# Substitutions in a minibinder against a Streptomyces LysR family regulator

A phenylalanine on one helix of the target, a LysR family transcriptional regulator from Streptomyces, presents its ring amid aliphatic side chains bordered by glutamates and arginines. A 79-residue minibinder lies across this surface, using its first and third helices.

Target sequence: MTSQALNRLRAITKIPGYPSFAAAARSDGAETDSALRQRVIGVEKAIGFQIIDRSASPLASTERGREFLLEAQEILHAATDSEQLRER

Starting binder: SEEDEEERELLYKAARALLYLFVDDLAEEFGIEDKEELLEIGIEMLEEFIEEVSDPEEFFENVDKVFEKLEEEVKEELE

Computed backbone of the complex, before any changes:
């Protein structure tokens, strides 16, 4: 269960640089455009600020989103080294 | 320092993001309708466990404990 949440967060950290949510979702594999978009919206509500600038093309992080995503990457690297690799 | 507090705030925000994603998956798996109530419960647990953490690895271990307790609570209510 925890590893799925980590994978969901990882997918969100990869969104900047794609031309659309649909493109980002296809890159992540089994995600749908709708599911990825809803997760981003929910995360933004939970943390209290936007992380993805939807008006940018290609999609980009907001200024505060960039700082958040850098911290999220550190957590994901720490978790991946100890948790997901051991689950195979 | 101020930089340490900014980092702690970002760690806390990351924990809230992970909690939301976990609750979303948990609610779908067990058919829970009130995700917001479940999220609020998880946030209270998280705040109790995260206050003294500034290292990402230690941070993840505490978050994982919160997720385990929350999942156990959900399973007990479904029995």
């Amino acid at each position: 269960m925890t590893s799925q949440a980590l994978n969901r967060l990882r997918a969100i950290t990869k969104i900047p640089g794609y031309p659309s949510f649909a493109a980002a979702a296809r890159s992540d594999g089994a995600e749908t455009d709708s599911a990825l978009r809803q997760r981003v919206i929910g995360v933004e509500k939970a943390i209290g600020f936007q992380i993805i600038d939807r008006s940018a093309s290609p999609l980009a992080s907001t200024e505060r989103g960039r700082e958040f995503l850098l911290e999220a990457q550190e957590i994901l690297h720490a978790a991946t080294d100890s948790e997901q690799l051991r689950e195979r | 320092s101020e930089e340490d507090e900014e980092e702690r705030e970002l760690l806390y925000k990351a924990a809230r993001a992970l909690l939301y994603l976990f609750v979303d998956d948990l609610a779908e798996e067990f058919g829970i309708e009130d995700k917001e109530e479940l999220l609020e419960i998880g946030i209270e647990m998280l705040e109790e466990f995260i206050e003294e953490v500034s290292d990402p690895e230690e941070f993840f271990e505490n978050v994982d404990k919160v997720f385990e307790k929350l999942e156990e609570e959900v399973k007990e209510e479904l029995e």

All complexes described here are computed models, and all binding outcomes are predictions rather than measurements. Each variant is built on and compared with the current lead, initially the starting binder. Substitutions always refer to the binder.

## K13D, A17L and E29D

Binder Lys13 lies against target Ile47, Phe49 and Phe68 and hydrogen-bonds to the Ile47 backbone. Binder Ala17 touches target Val43 and Phe68, while binder Glu29 has no stable contact. Carrying K13D, A17L and E29D, the binder is probably far weaker than the current lead. No reliable pose emerges, so any explanation is tentative: a carboxylate may suit this nonpolar patch poorly, or leucine may crowd it.

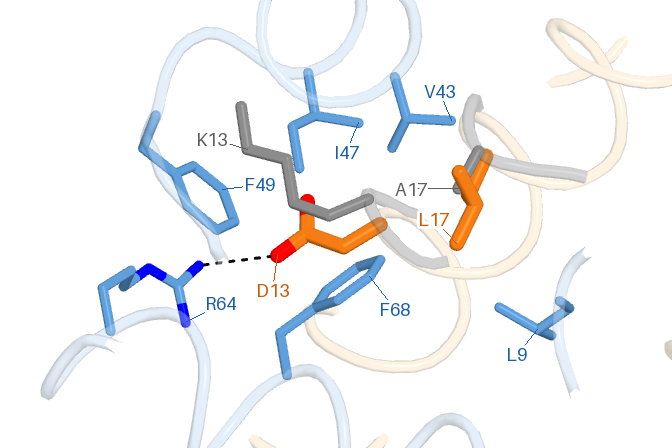
A17L and K13D near target Val43, Ile47, Phe49 and Phe68, with old side chains gray, new ones orange and target residues blue. These views use one predicted model apiece and draw its polar contacts as dashes; the text follows the consensus of the predictions, so the two can differ.

## K13Y, P56A and N62A

Binder Lys13 is again replaced, along with Pro56, which touches target Glu74, and Asn62, which has no lasting contact. Probably, K13Y, P56A and N62A leave the binder holding the target much more tightly, and this variant becomes the current lead. Binder Tyr13 meets target Ile47, Phe49 and Phe68, Ala56 additionally reaches target Ile75, and binder Glu9 forms a salt bridge with target Arg64. An aromatic ring plausibly suits the patch better than lysine, although no substitution is tested alone.

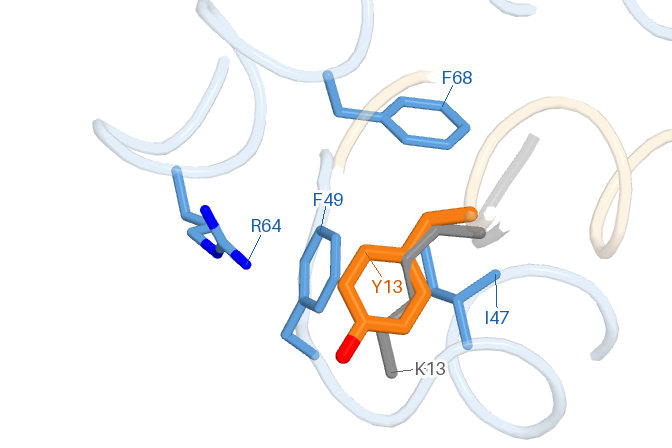
K13Y beside target Ile47, Phe49, Arg64 and Phe68.

## D25G, E57S and V74I

Binder Asp25 hydrogen-bonds to target Gln4 and pairs with target Arg8. Binder Glu57 grazes target Ala78, and binder Val74 makes no regular contact. Under D25G, E57S and V74I, the predicted interaction is essentially undisturbed, and the current lead stays. Glycine gives up the polar bonds, but binder Glu28 takes over the salt bridge to Arg8, perhaps compensating.

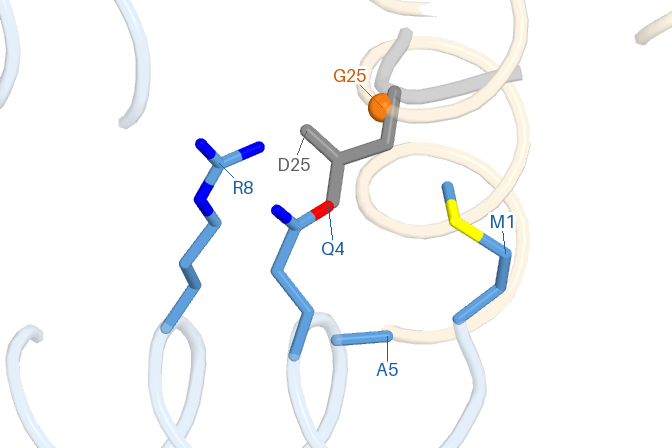
D25G near target Met1, Gln4, Ala5 and Arg8.

## E7K, L10F and Y12G

Binder Glu7 sits against the like-charged target Glu71, binder Leu10 contacts target Glu67, Phe68 and Glu71, and binder Tyr12 has no steady partner. Given E7K, L10F and Y12G, predicted binding drops sharply. Lys7 finds no partner, Phe10 shifts toward target Ala72 and Ile75, and binder Arg16 loses its hydrogen bond to target Ala46. Glycine may destabilize the first helix, but the substitutions cannot be separated.

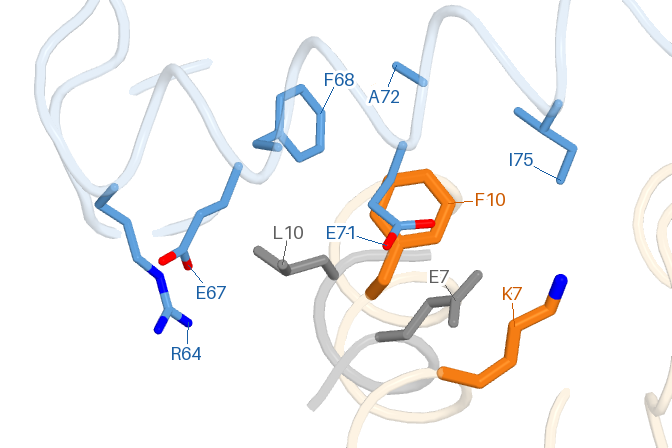
L10F and E7K near target Glu67, Phe68, Glu71, Ala72 and Ile75.

## E7R, A14H and A56M

Binder Glu7 adjoins target Glu71, binder Ala14 touches target Ala72, and binder Ala56 meets target Glu74 and Ile75. The computed verdict on E7R, A14H and A56M is detrimental. Arg7 makes no stable contact. His14 hydrogen-bonds to the target backbone at Phe68 and Ala72, and Met56 reaches target Ala78, but binder Leu10 loses target Glu67 and Phe68. The larger side chains may wedge the helices apart.

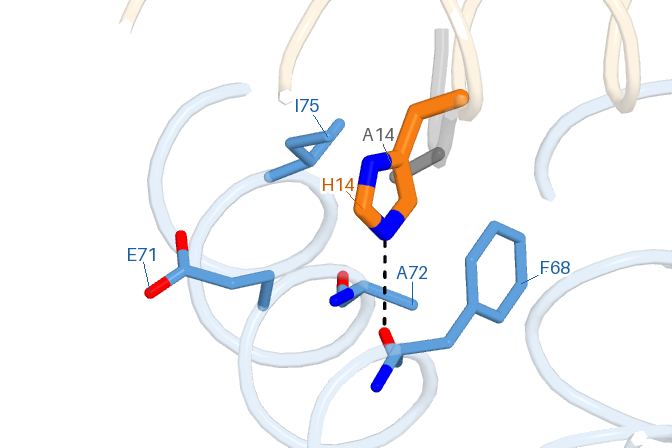
A14H beside target Phe68, Glu71, Ala72 and Ile75.

## A14V, E36R and F59I

Binder Ala14 rests on target Ala72, binder Glu36 lacks a steady contact, and binder Phe59 brushes target Ile75. With A14V, E36R and F59I, the binder is probably weaker than the current lead. Val14 adds target Phe68, Glu71 and Ile75, and Ile59 settles on Ile75. These added contacts do not explain the loss, though valine may be too bulky here and favors helices less than alanine.

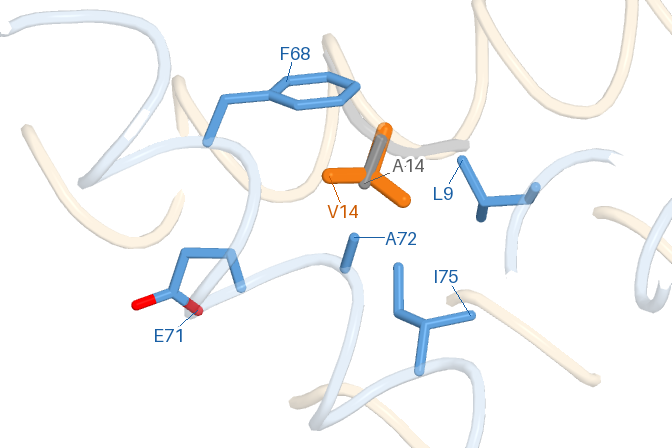
A14V among target Leu9, Phe68, Glu71, Ala72 and Ile75.

## L11W, E57D and F59V

Binder Leu11 spans target Glu71 and Ile75, while binder Glu57 and Phe59 graze target Ala78 and Ile75, respectively. L11W, E57D and F59V probably leave the binder attached far less tightly. Trp11 hydrogen-bonds to Glu71 but abandons Ile75, which Val59 now touches. A polar bond may be poor compensation for leucine's nonpolar fit.

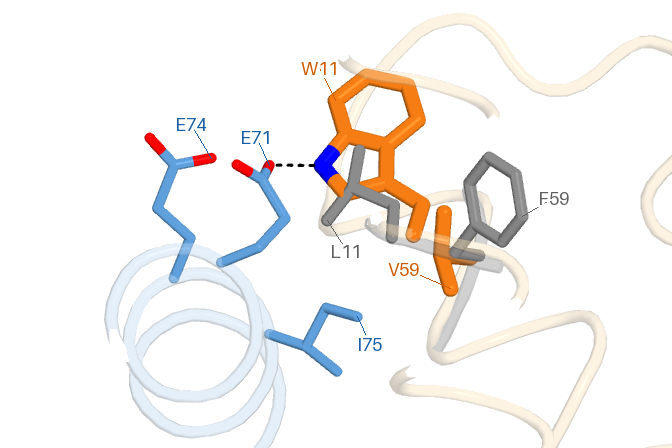
L11W and F59V near target Glu71, Glu74 and Ile75.

## E9Y, Y13V and R16Y

Binder Glu9 pairs with target Arg64, binder Tyr13 covers target Ile47, Phe49 and Phe68, and binder Arg16 hydrogen-bonds to the backbone of target Ala46. Due to E9Y, Y13V and R16Y, the modelled interaction is severely undermined. Both the salt bridge and the hydrogen bond disappear. Val13 keeps tyrosine's neighbors but presumably covers them less fully.

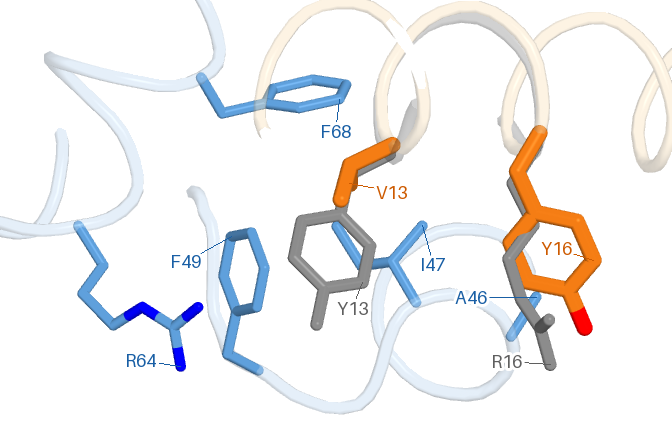
Y13V and R16Y beside target Ala46, Ile47, Phe49 and Phe68.

## Y20W, E36R and L39M

Binder Tyr20 lies over target Gly42, Val43 and Ala46, whereas binder Glu36 and Leu39 have no consistent contact. Given Y20W, E36R and L39M, expected binding stays about level, and the current lead is retained. Trp20 covers the same residues, and Met39 just reaches target Ala46. The small target side chains apparently leave room for either ring.

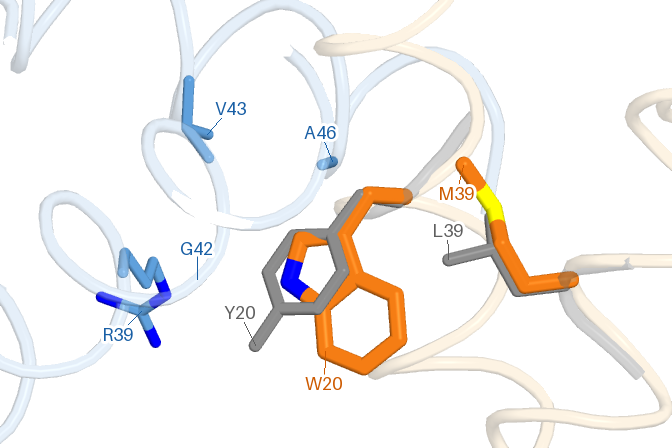
Y20W and L39M near target Arg39, Gly42, Val43 and Ala46.

## L11A, L18F and L26M

Binder Leu11 contacts target Glu71 and Ile75, binder Leu18 nestles against target Ala5, Leu6 and Leu9, and binder Leu26 skims target Met1. The combination of L11A, L18F and L26M is predicted to be strongly detrimental. Ala11 loses Ile75, Phe18 loses Leu9, and Met26 has no steady partner. Alanine seems too short, and the rigid ring may fit less closely than leucine.

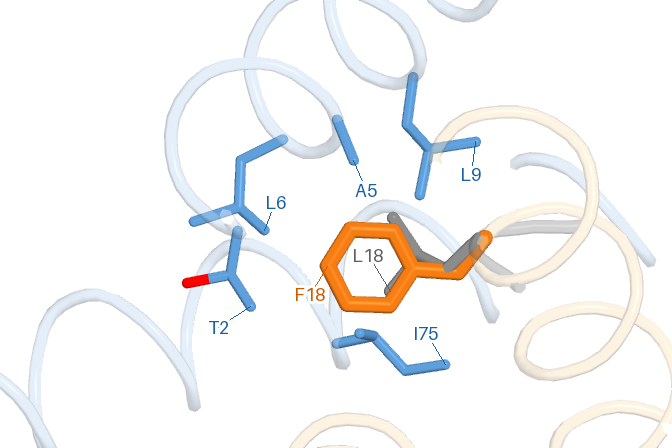
L18F near target Ala5, Leu6 and Leu9.

## Y13P, A17L and F59L

Binder Tyr13 rests on target Ile47, Phe49 and Phe68, binder Ala17 on target Val43 and Phe68, and binder Phe59 lightly on target Ile75. Carrying Y13P, A17L and F59L, the binder is probably much weaker. Leu17 reaches target Leu9 and Leu59 meets Ile75, but Pro13 loses Ile47, and binder Leu11 and Ala14 also shed contacts. Proline likely distorts the helix, and leucine at 17 may add crowding.

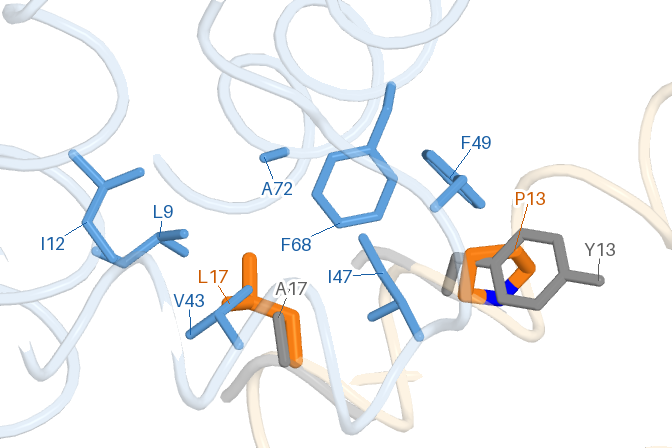
A17L and Y13P near target Leu9, Val43, Ile47, Phe49 and Phe68.

## E7R, L11R and A14L

Binder Glu7 and Leu11 both touch target Glu71, Leu11 also meets target Ile75, and binder Ala14 faces target Ala72. Probably, E7R, L11R and A14L loosen the binder's hold. Arg7 only grazes Glu71, while Arg11 forms a salt bridge with it but loses Ile75. Leu14 gains neighbors as binder Ala56 loses target Glu74 and Ile75, again suggesting that bulk at 14 pushes the partners apart.

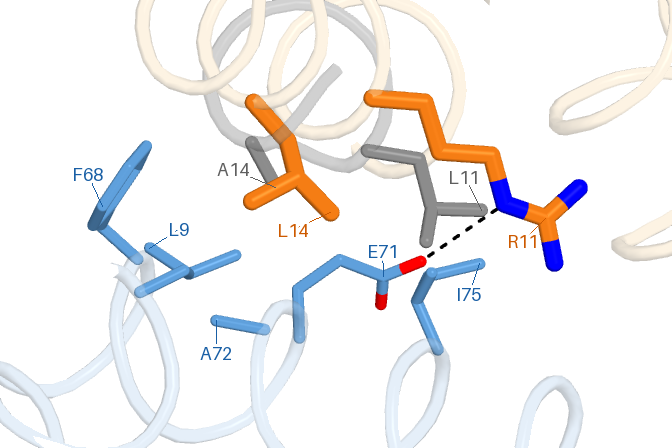
A14L and L11R near target Phe68, Glu71, Ala72 and Ile75.

## E9R, R16G and L21E

Binder Glu9 pairs with target Arg64, and binder Arg16 bonds to the backbone of target Ala46. Binder Leu21 sits among target Ala5, Arg8, Leu9, Arg39 and Val43. With E9R, R16G and L21E, the predicted interaction is greatly undermined. The pose shifts, and both polar links vanish. Glu21 bridges to Arg8 and Arg39 but leaves the nonpolar residues, suggesting that charge pairing cannot replace leucine's packing.

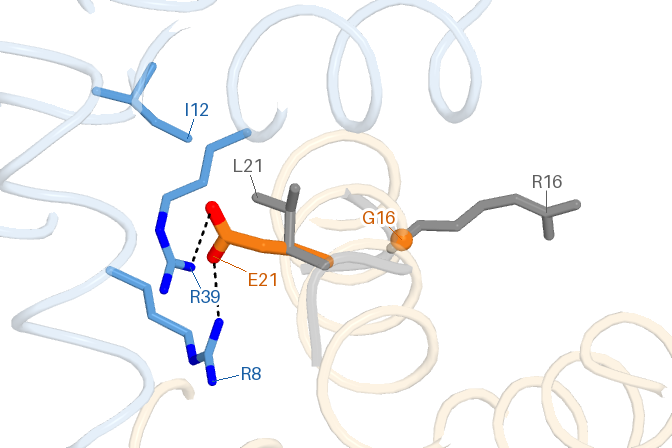
L21E and R16G near target Arg8, Ile12 and Arg39, with the old binder superimposed on the new pose.

## L10F, F22Y and D64L

Binder Leu10 contacts target Glu67, Phe68 and Glu71, binder Phe22 touches target Met1, and binder Asp64 hydrogen-bonds to target Thr2. Given L10F, F22Y and D64L, predicted binding rises, and this variant becomes the current lead. Phe10 additionally reaches target Phe49 and Arg64, while Tyr22 gains Thr2, which Leu64 merely brushes. Broader aromatic coverage may help. Since L10F also appeared in a much poorer variant, accompanying substitutions evidently matter.

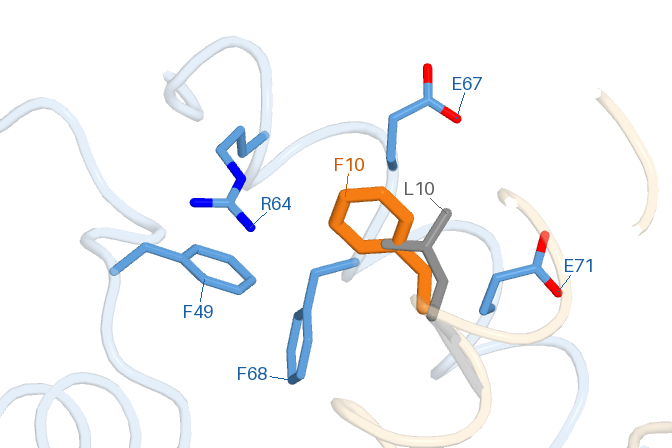
L10F among target Phe49, Arg64, Glu67, Phe68 and Glu71.

## A14N, R16V and D25Y

Binder Ala14 touches target Ala72, and binder Arg16 meets target Ile47 and the Ala46 backbone. Binder Asp25 contacts target Met1 and forms polar bonds with Gln4 and Arg8. The modelled effect of A14N, R16V and D25Y is detrimental. Asn14 bonds to the backbone of target Phe68, Val16 cannot keep arginine's hydrogen bond, and Tyr25 cedes Arg8 to binder Asp24. Crowding at 14 and the lost bond at 16 are plausible causes.

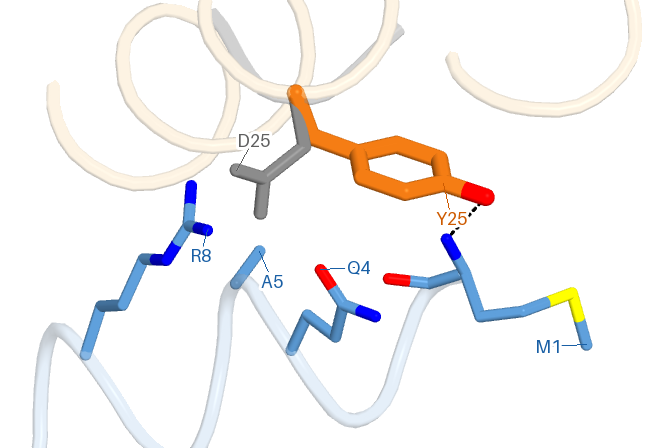
D25Y near target Met1, Gln4, Ala5 and Arg8.

## E6I, E9D and E29F

Binder Glu6 lies near the like-charged target Glu67, binder Glu9 now only grazes target Arg64, and binder Glu29 touches target Met1. Carrying E6I, E9D and E29F, the binder is probably no different in strength from the current lead, which stays. Ile6 and Asp9 make no lasting contact, and Phe29 keeps Met1. These peripheral positions appear to contribute little.

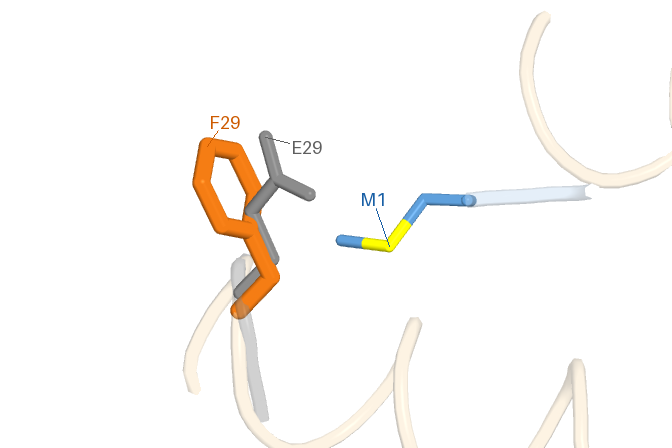
E29F beside target Met1.

## F10I, L11Y and R16L

Binder Phe10 covers target Phe49, Arg64, Glu67, Phe68 and Glu71, binder Leu11 spans target Glu71 and Ile75, and binder Arg16 bonds to target Ala46. F10I, L11Y and R16L probably leave the binder much more loosely bound. Ile10 retains only Glu71, Tyr11 trades Glu71 for a hydrogen bond to target Glu74, and Leu16 loses the backbone bond. Tyr11 still touches Ile75, so that contact alone seems insufficient.

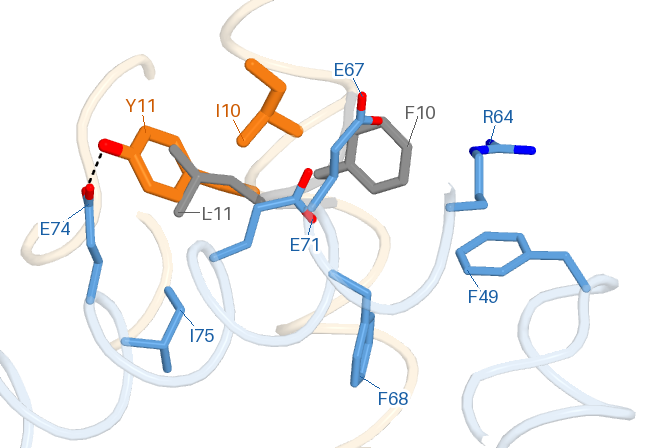
F10I and L11Y near target Phe49, Phe68, Glu71, Glu74 and Ile75.

## Y22F, A56L and F67S

Binder Tyr22 touches target Met1 and Thr2, binder Ala56 meets target Glu74 and Ile75, and binder Phe67 rests on target Thr2. Due to Y22F, A56L and F67S, the computed interaction is undermined. Phe22 keeps its partners, Leu56 adds target Ala78, and Ser67 moves to Met1. Binder Phe60 loses target Leu6, hinting that the third helix sits less well.

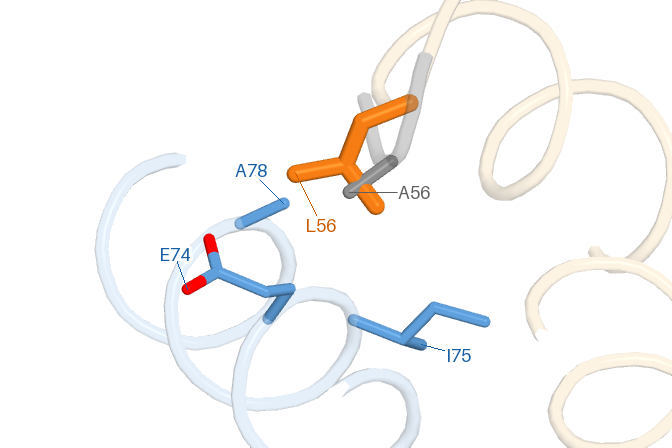
A56L beside target Glu74, Ile75 and Ala78.

## E6H, D25E and L26H

Binder Glu6 neighbors target Glu67, binder Asp25 bonds to target Gln4 and Arg8, and binder Leu26 touches target Met1. Given E6H, D25E and L26H, expected binding drops. His6 hydrogen-bonds to Glu67, and Glu25 bonds to target Ser3 and the Gln4 backbone. However, the Arg8 salt bridge goes unreplaced and His26 leaves Met1, which may outweigh those gains.

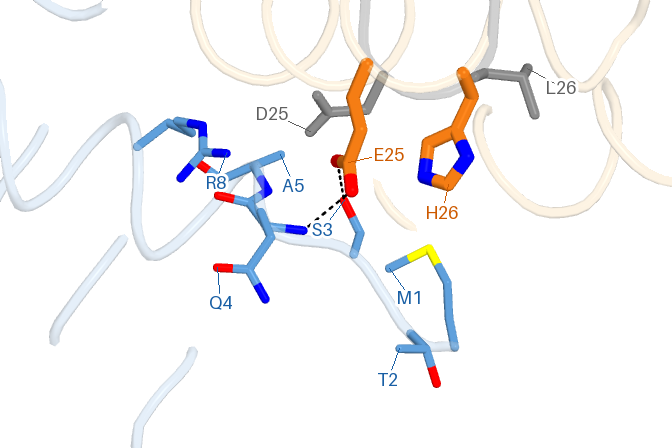
D25E and L26H near target Met1, Ser3, Gln4 and Arg8.

## What the predictions favor

The best design carries K13Y, P56A and N62A together with L10F, F22Y and D64L. Its interface is modelled with confidence, and it is predicted to bind far better than the starting binder.

Final binder: SEEDEEEREFLYYAARALLYLYVDDLAEEFGIEDKEELLEIGIEMLEEFIEEVSDAEEFFEAVLKVFEKLEEEVKEELE

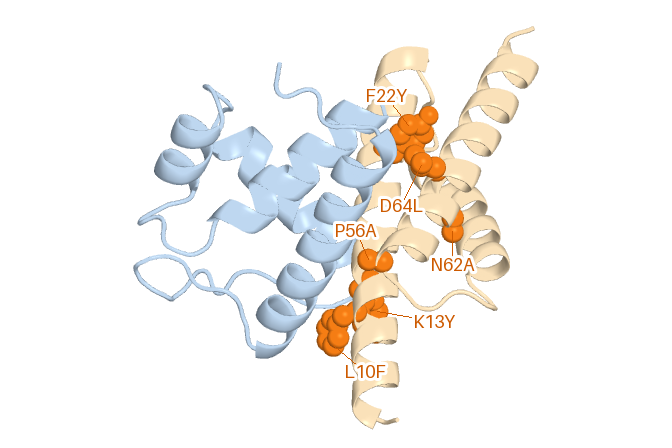
The final complex, with the target pale blue, the binder pale orange and side chains that differ from the start as orange spheres.

Because substitutions were made in groups, preferences at single positions remain inferences. The predictions favor aromatic rings at binder positions 10 and 13, covering target Phe49 and Phe68, and another at 20, where tyrosine and tryptophan both appear acceptable. They favor leucine at 11 against target Glu71 and Ile75, and at 18 and 21 against target Ala5 and Leu9. Binder positions 14, 17 and 56 fare best as alanine.

Among polar contacts, the models favor binder Arg16 bonding to the backbone of target Ala46, and an acidic residue able to reach target Arg8. At the edges, binder Tyr22 and Phe67 cover target Thr2 and binder Phe60 lies against target Leu6 and Ile75, while binder positions 6 and 29 seem tolerant. The predictions argue against enlarging the close-fitting alanines, placing proline or glycine in the middle of the first helix, and trading well-fitted nonpolar contacts for new hydrogen bonds or salt bridges.